The target is bacterial phosphoribosyl-ATP pyrophosphatase: MTDAVLSRLAATIRERRAAAADTSYTRQLLDAGPKRCAKKLGEEAAETIIAALSEDDDALTGEAADLVYHLIVLLESRDIAFDDVVAKLEKRMGVSGLAEKEARKSSSGC

The starting binder is a nanobody, numbered sequentially along its chain: EVQLVESGGGLVQPGGSLRLSCAASGFTISSYEMSWVRQAPGKGLEWIGEIDTDGDTYYNPSLKSLVTISRDNSKNTLYLQMNSLRAEDTATYYCTAIDPRSSQYQTPKAYWGQGTTVTVSS

Predicted structure:
Amino acid sequence: MTDAVLSRLAATIRERRAAAADTSYTRQLLDAGPKRCAKKLGEEAAETIIAALSEDDDALTGEAADLVYHLIVLLESRDIAFDDVVAKLEKRMGVSGLAEKEARKSSSGC
Amino acid sequence: EVQLVESGGGLVQPGGSLRLSCAASGFTISSYEMSWVRQAPGKGLEWIGEIDTDGDTYYNPSLKSLVTISRDNSKNTLYLQMNSLRAEDTATYYCTAIDPRSSQYQTPKAYWGQGTTVTVSS
Repeated sequence: MTDAVLSRLAATIRERRAAAADTSYTRQLLDAGPKRCAKKLGEEAAETIIAALSEDDDALTGEAADLVYHLIVLLESRDIAFDDVVAKLEKRMGVSGLAEKEARKSSSGC
Repeated sequence: EVQLVESGGGLVQPGGSLRLSCAASGFTISSYEMSWVRQAPGKGLEWIGEIDTDGDTYYNPSLKSLVTISRDNSKNTLYLQMNSLRAEDTATYYCTAIDPRSSQYQTPKAYWGQGTTVTVSS
């Protein structure tokens, strides 16, 4: 499912940072640093907008995939795990509040 | 047909300077992300830096004080200026080109030149 693919992508990006003597595009972006990663993300955001307004569904889907990839690369360039973003989204959706309440009940029942 | 031809390599003394050129044909270099990469004898490839379509430059942090990337759009030529050269800078230097719109997000198509050899020796 979608979560598993994004988790695999994030793990791959992190592995590219650690790989010795790797000149993959991901490694080059990470070596260049957050400024370069941020510029690429901005460019992909613009391309996604253009695709949404004037291109077909396949083009939009492709640009959206590139946007997600570059977002994860930018996060990795700042040592932020993609799971931290997921955790923030879960909290904002309101689901984690009930789950936290249930978890506290379980702990205190000791 | 996309072609990249590096030149300007040769023997240089430690502390010296050298400017490498990469002449491009079959595309307009200002429309591509242009990079320099090097490979020392018996070592892996090392990314030096790039110049993007807007003319912004980005460098490997370990090399940023020693190198400058530029381009001359009228000559369709990419340059690498290297200063304060050391024996460890001995390598084959390649230019590369990536079309930012022909993306596969993890493995974009890159065109490579044949390389030019720089030897830093006293």

All structures and changes in binding described here are predictions, not measurements.

Q: Binder Asp52 forms salt bridges with target Arg36 and Lys39, and binder Asp56 with the same lysine. What do Asp52Met and Asp56Ser do together?

A: Predicted binding is reduced, and the start remains the running best. The variant has no reliable pose, probably because neutral side chains cannot pair with these positive charges.

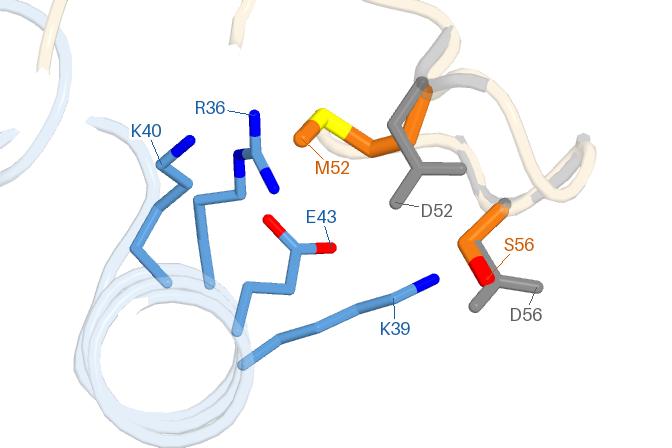
Asp52Met and Asp56Ser overlaid on the earlier pose, with old side chains gray, new ones orange, and target Arg36, Lys39, Lys40 and Glu43 blue. Each close-up shows one of several predicted models, with close polar atoms joined by dashes; the discussion ignores those that don't recur across predictions.

Q: Binder Tyr58 rests against target Arg36. How does Tyr58Asp fare?

A: It comes out behind in the prediction, with its placement uncertain. An acid might seem a natural partner for arginine, but the ring's broad surface apparently matters more.

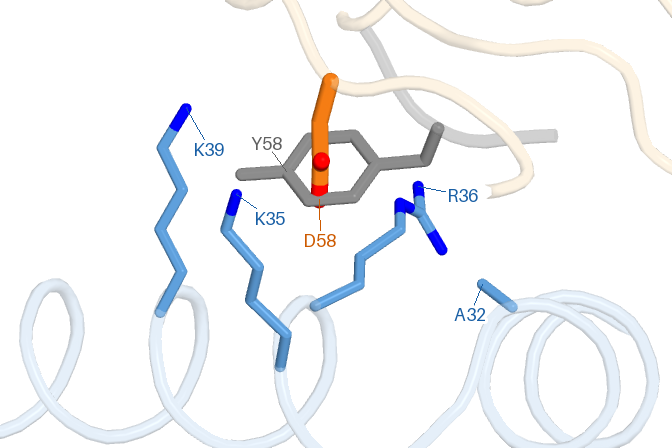
Tyr58Asp beside target Ala32, Lys35, Arg36 and Lys39.

Q: What about Tyr58Ile with Tyr105Asp? Besides the ring on target Arg36, this replaces binder Tyr105, which meets target Tyr69 through packing and a backbone hydrogen bond.

A: The pair reduces predicted binding and yields no dependable pose. Lost aromatic packing at either site could be responsible.

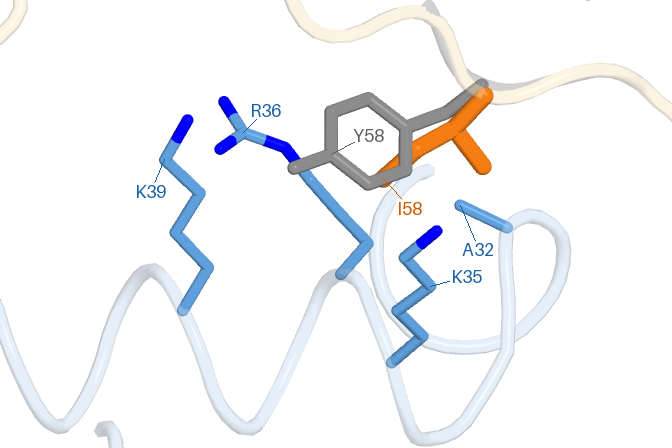
Tyr58Ile overlaid on the earlier pose, near target Lys35, Arg36 and Lys39.

Q: Binder Gln106, in the CDR3 loop, also lies against target Tyr69. What follows from Gln106Phe?

A: Predicted binding is improved, and this becomes the running best. The ring settles against target Leu9, Thr12, Ile13, Arg16 and Thr26, with a backbone hydrogen bond to Arg16. Neighboring binder Tyr105 trades its backbone bond to target Tyr69 for hydrogen bonds to Thr26 and Asp66. Covering this largely nonpolar patch likely outweighs some packing lost elsewhere.

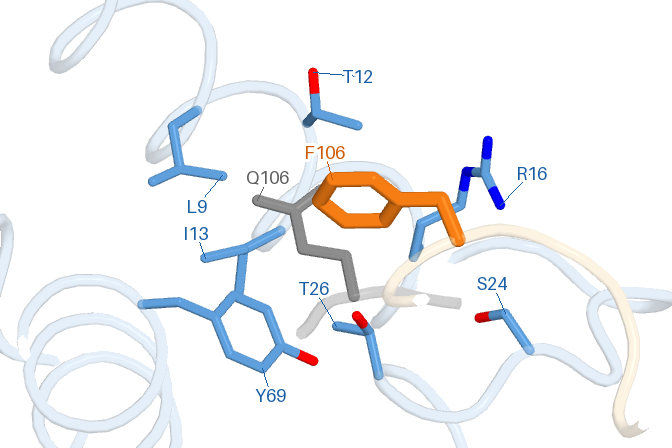
Gln106Phe with the earlier binder overlaid on the new pose, near target Leu9, Thr12, Ile13, Arg16 and Tyr69.

Q: Binder Pro108 grazes target Thr23 and Ser24, while binder Lys109 hydrogen-bonds to target Gln28. What happens with Pro108Arg and Lys109Arg?

A: The variant falls behind in the prediction. Arg108 only brushes target Thr23 and Arg109 finds no lasting partner, so a hydrogen bond seems to be given up for nothing.

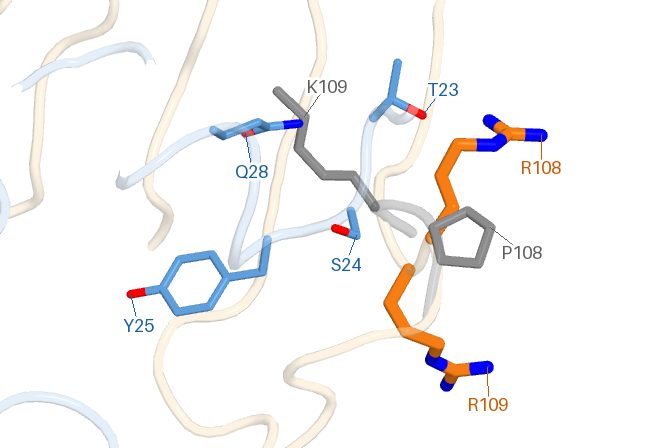
Pro108Arg and Lys109Arg beside target Thr23, Ser24, Tyr25 and Gln28.

Q: Binder Ser103 just reaches target Asp66, and binder Phe106 covers the patch around target Ile13. How do Ser103Asp and Phe106Leu compare?

A: Predicted binding is reduced. Leucine still packs against target Leu9 and Thr12, but no longer against Ile13, Arg16 or Thr26, and binder Asp103 makes no stable contact. Both the smaller side chain and an acid placed near another acid may contribute.

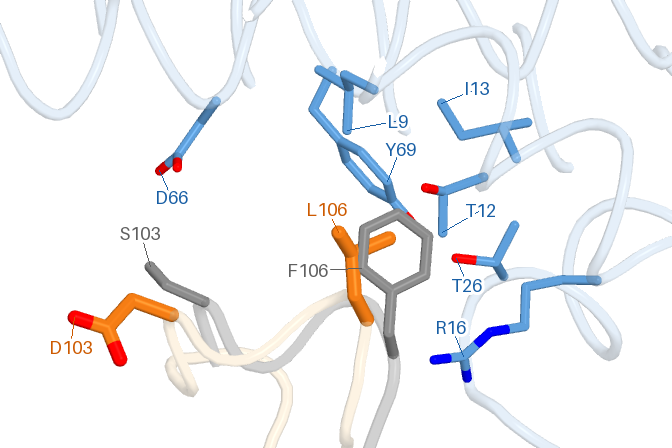
Ser103Asp and Phe106Leu with target Leu9, Thr12, Ile13, Arg16 and Asp66.

Q: Binder Glu50 forms a salt bridge with target Arg36 and a hydrogen bond with Gln28; binder Thr107 skims target Ser24 and Tyr25. What do Glu50Phe and Thr107Met bring?

A: They come out far behind in the prediction, without a trustworthy pose. Losing the glutamate's polar bonds is the likelier cause, though neither substitution is tested alone.

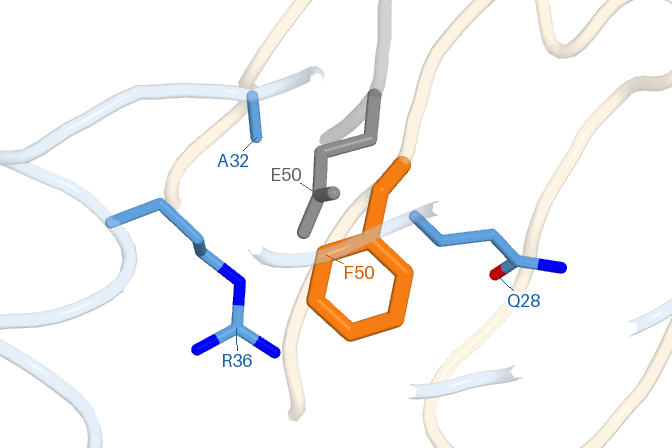
Glu50Phe beside target Gln28, Ala32 and Arg36.

Q: What if Phe106Thr alone replaces the ring lying across target Leu9, Ile13 and their neighbors?

A: Predicted binding is greatly reduced, and the binder cannot be placed with confidence. Threonine is probably too short and polar to cover this patch.

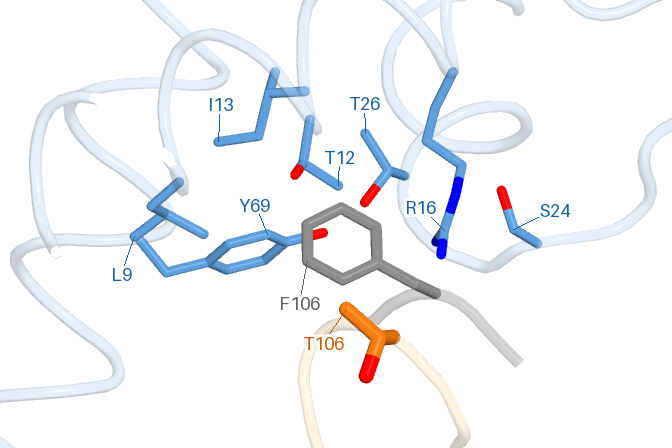
Phe106Thr near target Leu9, Thr12, Ile13, Arg16 and Thr26.

Q: In the running best, binder Tyr58 lies along target Lys35 and Arg36, and binder Ile98 against target Tyr25. What is the effect of Tyr58Phe with Ile98Arg?

A: The variant comes out ahead in the prediction, and both substitutions are carried forward. Phe58 keeps the same partners, suggesting that the hydroxyl is dispensable. Arg98 still meets target Tyr25, although it sits near the like charge of target Lys40. These contacts do not explain the gain.

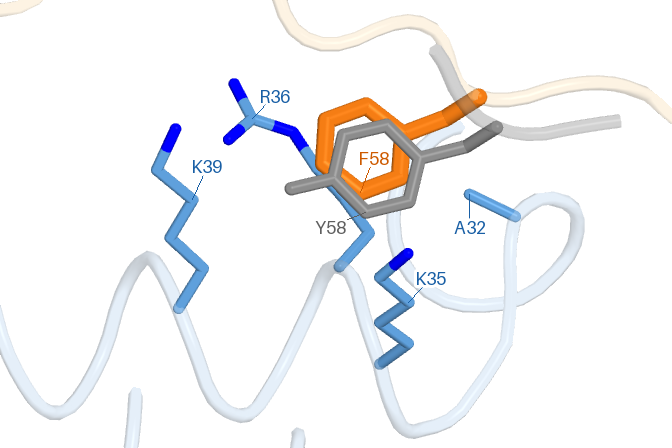
Tyr58Phe beside target Ala32, Lys35, Arg36 and Lys39.

Q: Binder Asp54 pairs with target Lys39, while binder Tyr105 hydrogen-bonds to target Thr26 and Asp66 and leans on Tyr69. Where do Asp54Tyr and Tyr105Ile lead?

A: To a large reduction in predicted binding. Tyr54 lies against target Lys39 and Glu43 without a salt bridge, and Ile105 retains only the contact with target Tyr69. Packing seems a poor replacement for the lost polar bonds.

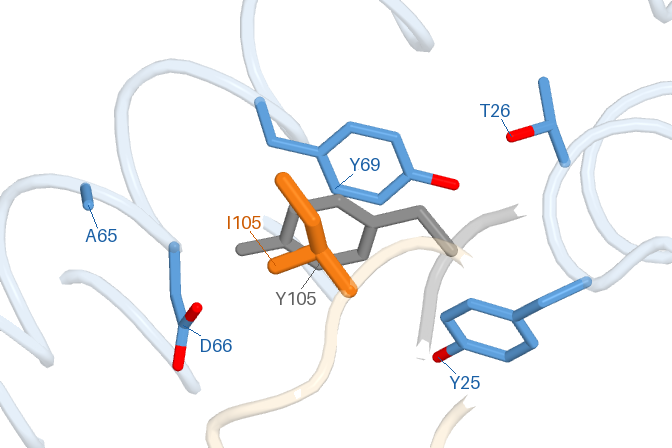
Tyr105Ile near target Tyr25, Thr26, Asp66 and Tyr69.

Q: Binder Ser103 now hydrogen-bonds to target Asp66, and binder Pro108 lightly touches target Thr23 and Ser24. How do Ser103Tyr and Pro108Ser fare?

A: They come out behind in the prediction. Ser108 gains packing against target Thr23, but Tyr103 hardly reaches target Asp66, and binder Lys109 loses its bond to target Gln28. Those losses may outweigh a backbone bond gained nearby.

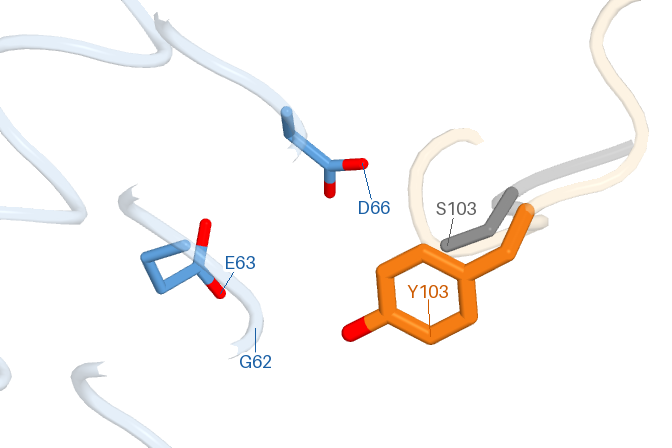
Ser103Tyr beside target Gly62, Glu63 and Asp66.

Q: Binder Glu33, in CDR1, forms salt bridges with target Arg36 and Lys40, and binder Phe58 rests on target Lys35 and Arg36. What about Glu33Val with Phe58Leu?

A: Predicted binding is sharply reduced, and no reliable pose emerges. Removing both an acid and a ring plausibly leaves this basic helix poorly matched, though their shares cannot be separated.

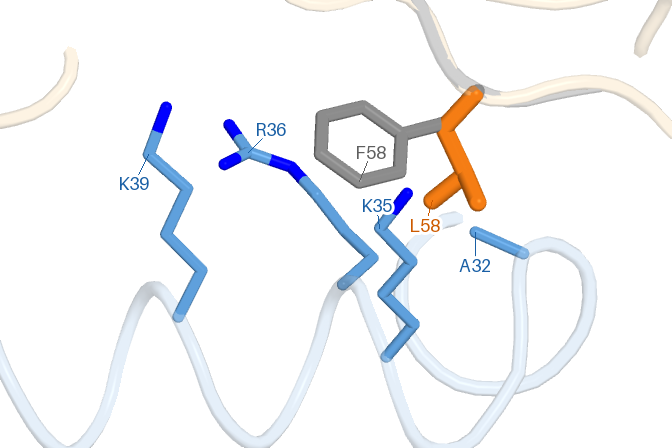
Phe58Leu overlaid on the earlier pose, near target Lys35, Arg36 and Lys39.

Q: Binder Arg98 sits against target Tyr25 near Lys40, and binder Thr107 grazes target Ser24 and Tyr25. What do Arg98Lys and Thr107Glu change?

A: The prediction puts this variant behind. Lys98 keeps the contact with target Tyr25 and avoids the nearby positive charge, while Glu107 only skims the target loop. The contacts offer no clear reason.

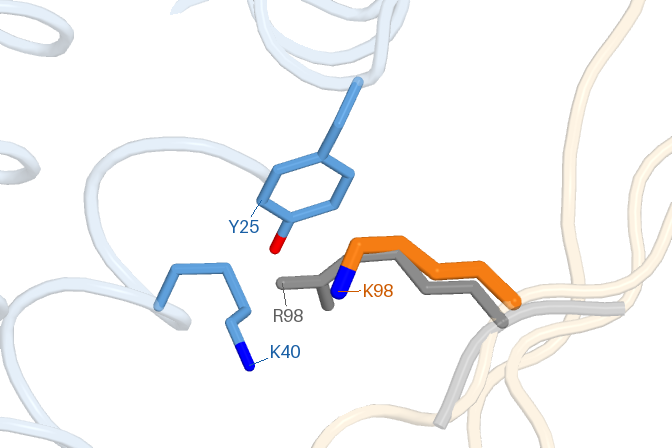
Arg98Lys beside target Tyr25 and Lys40.

Q: Binder Ser35 brushes target Gln28, and binder Phe106 spans the patch around target Ile13. What happens when Ser35Thr accompanies Phe106Thr?

A: Predicted binding is greatly reduced. Thr35 has no steady partner, and Thr106 keeps the backbone bond to target Arg16 but none of the packing. Binder Tyr105 loses hydrogen bonds too. Given how Phe106Thr fares alone, the missing ring probably suffices to explain this.

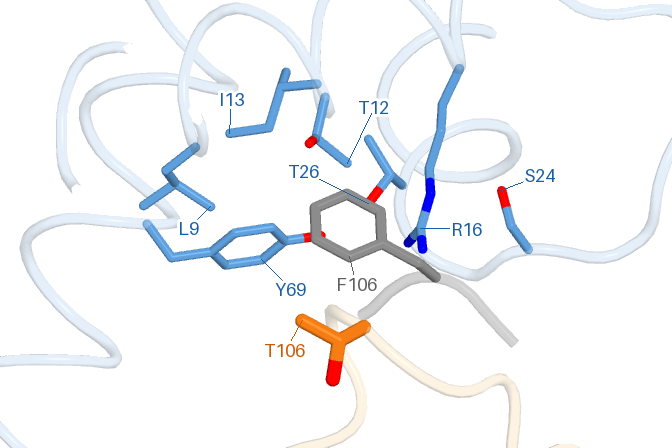
Phe106Thr with target Leu9, Thr12, Ile13, Arg16 and Thr26.

Q: Binder Tyr105 engages target Thr26, Asp66 and Tyr69. How does Tyr105Asn do on its own?

A: It falls behind in the prediction. Asn105 holds no stable contact, and binder Phe106 loses its hold on target Ile13 and Arg16. The tyrosine therefore seems to help position its neighbor as well.

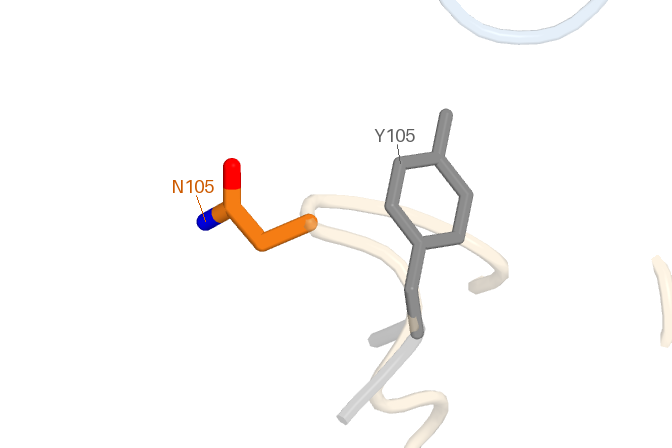
Tyr105Asn with the earlier binder overlaid on the new pose.

Q: Binder Ser103 hydrogen-bonds to target Asp66, and binder Lys109 to target Gln28. What comes of Ser103Arg with Lys109Pro?

A: Predicted binding is greatly improved, making this the running best. Arg103 forms salt bridges with target Glu63 and Asp66, while Pro109 only grazes target Thr23 and Gln28. Binder Tyr105 adds packing against target Tyr25 and Asp66. Charge pairing is a likely reason, but proline may also help by stiffening the loop.

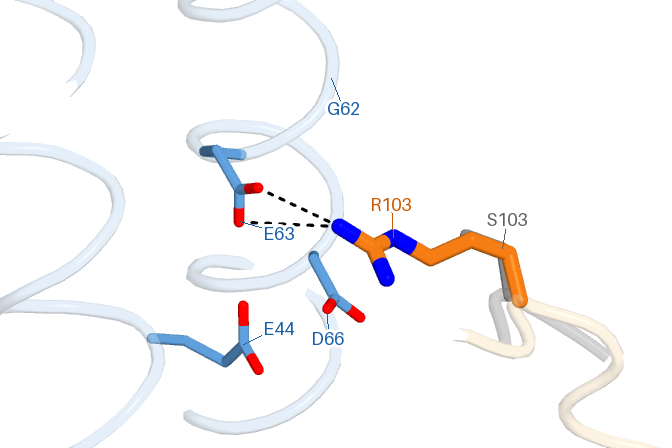
Ser103Arg beside target Glu44, Gly62, Glu63 and Asp66.

Q: Binder Tyr105 touches target Tyr25, Thr26, Asp66 and Tyr69, and binder Phe106 still covers the nonpolar patch. What about Tyr105Phe with Phe106Gln?

A: This pair comes out far behind in the prediction. Phe105 keeps backbone bonds to the target loop but loses target Asp66. Gln106 touches target Thr12 and hydrogen-bonds to Arg16, yet gives up Leu9, Ile13 and Thr26. Both the missing hydroxyl and the lost nonpolar packing may count.

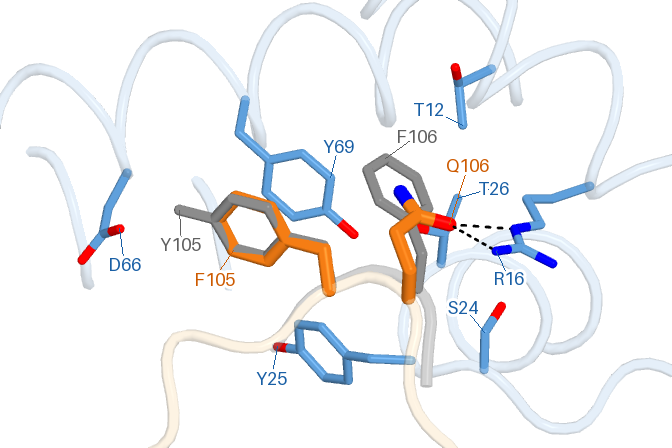
Tyr105Phe and Phe106Gln near target Thr12, Arg16, Tyr25, Thr26, Asp66 and Tyr69.

Q: Binder Asp52 pairs with target Lys39 close to Glu43, and binder Pro109 skims target Thr23 and Gln28. How do Asp52Glu and Pro109Tyr compare?

A: Predicted binding is reduced. Yet Glu52 adds a salt bridge to target Arg36, and Tyr109 packs against target Tyr25 and Gln28. Binder Tyr105 does lose its contact with target Tyr25, so the loop may be less well arranged, but the contacts give no firm explanation.

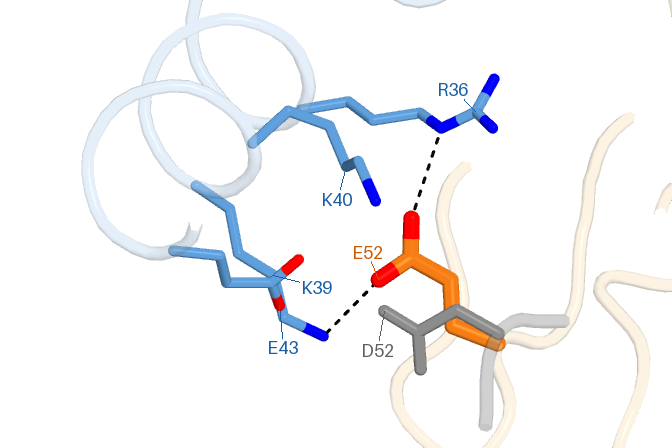
Asp52Glu beside target Arg36, Lys39, Lys40 and Glu43.

Q: Binder Phe58 lies across target Lys35, Arg36 and Lys39, and binder Thr107 bonds backbone to backbone with target Tyr25. What do Phe58Trp and Thr107Ser do?

A: Predicted binding is essentially unchanged, and the running best stays. Both new residues keep the same partners, presumably because another ring can cover this surface and the backbone bond does not need threonine's methyl group.

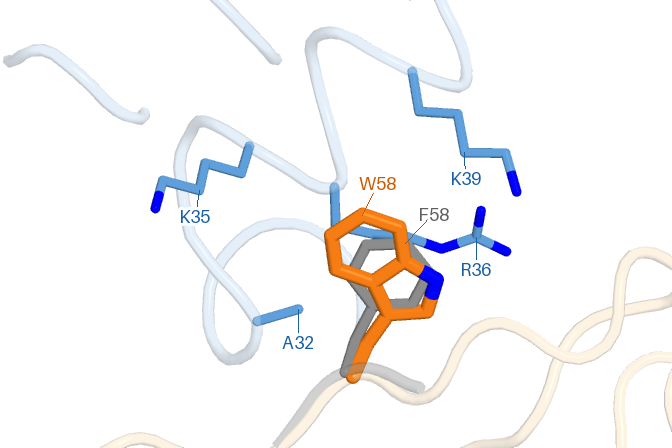
Phe58Trp beside target Ala32, Lys35, Arg36 and Lys39.

The best design overall carries Tyr58Phe, Ile98Arg, Ser103Arg, Gln106Phe and Lys109Pro, and comes out far ahead of the start in the prediction: EVQLVESGGGLVQPGGSLRLSCAASGFTISSYEMSWVRQAPGKGLEWIGEIDTDGDTFYNPSLKSLVTISRDNSKNTLYLQMNSLRAEDTATYYCTARDPRSRQYFTPPAYWGQGTTVTVSS

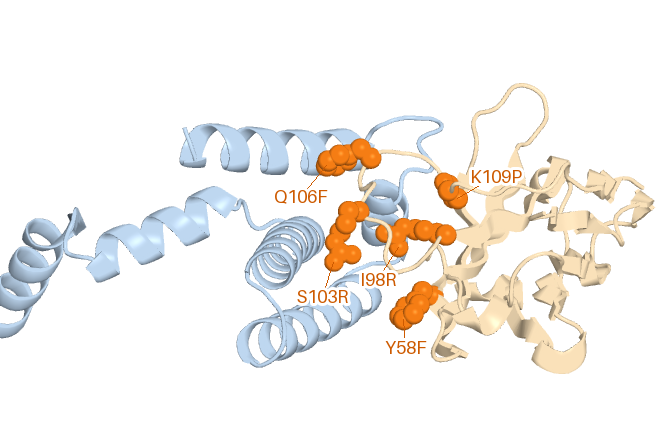
The final complex, with the target pale blue, the binder pale orange and side chains that differ from the start as orange spheres.

Against this target, the predictions favor acids at binder positions 33, 50, 52, 54 and 56, facing target Arg36, Lys39 and Lys40, with an aromatic ring at binder position 58 along the same helix. In CDR3 they favor Phe106 over the patch around target Leu9 and Ile13, and Tyr105 linking the target's Tyr25 and Thr26 to its Asp66 and Tyr69. Binder Arg103, facing target Glu63 and Asp66, is favored together with Pro109; the support for binder Arg98 likewise comes only from paired substitutions.

The predictions disfavor smaller, nonaromatic side chains at binder positions 58, 105 and 106, as well as variants that strip acids from opposite the basic helix. They also caution against judging by added contacts alone, since a variant can touch more of the target and still come out behind.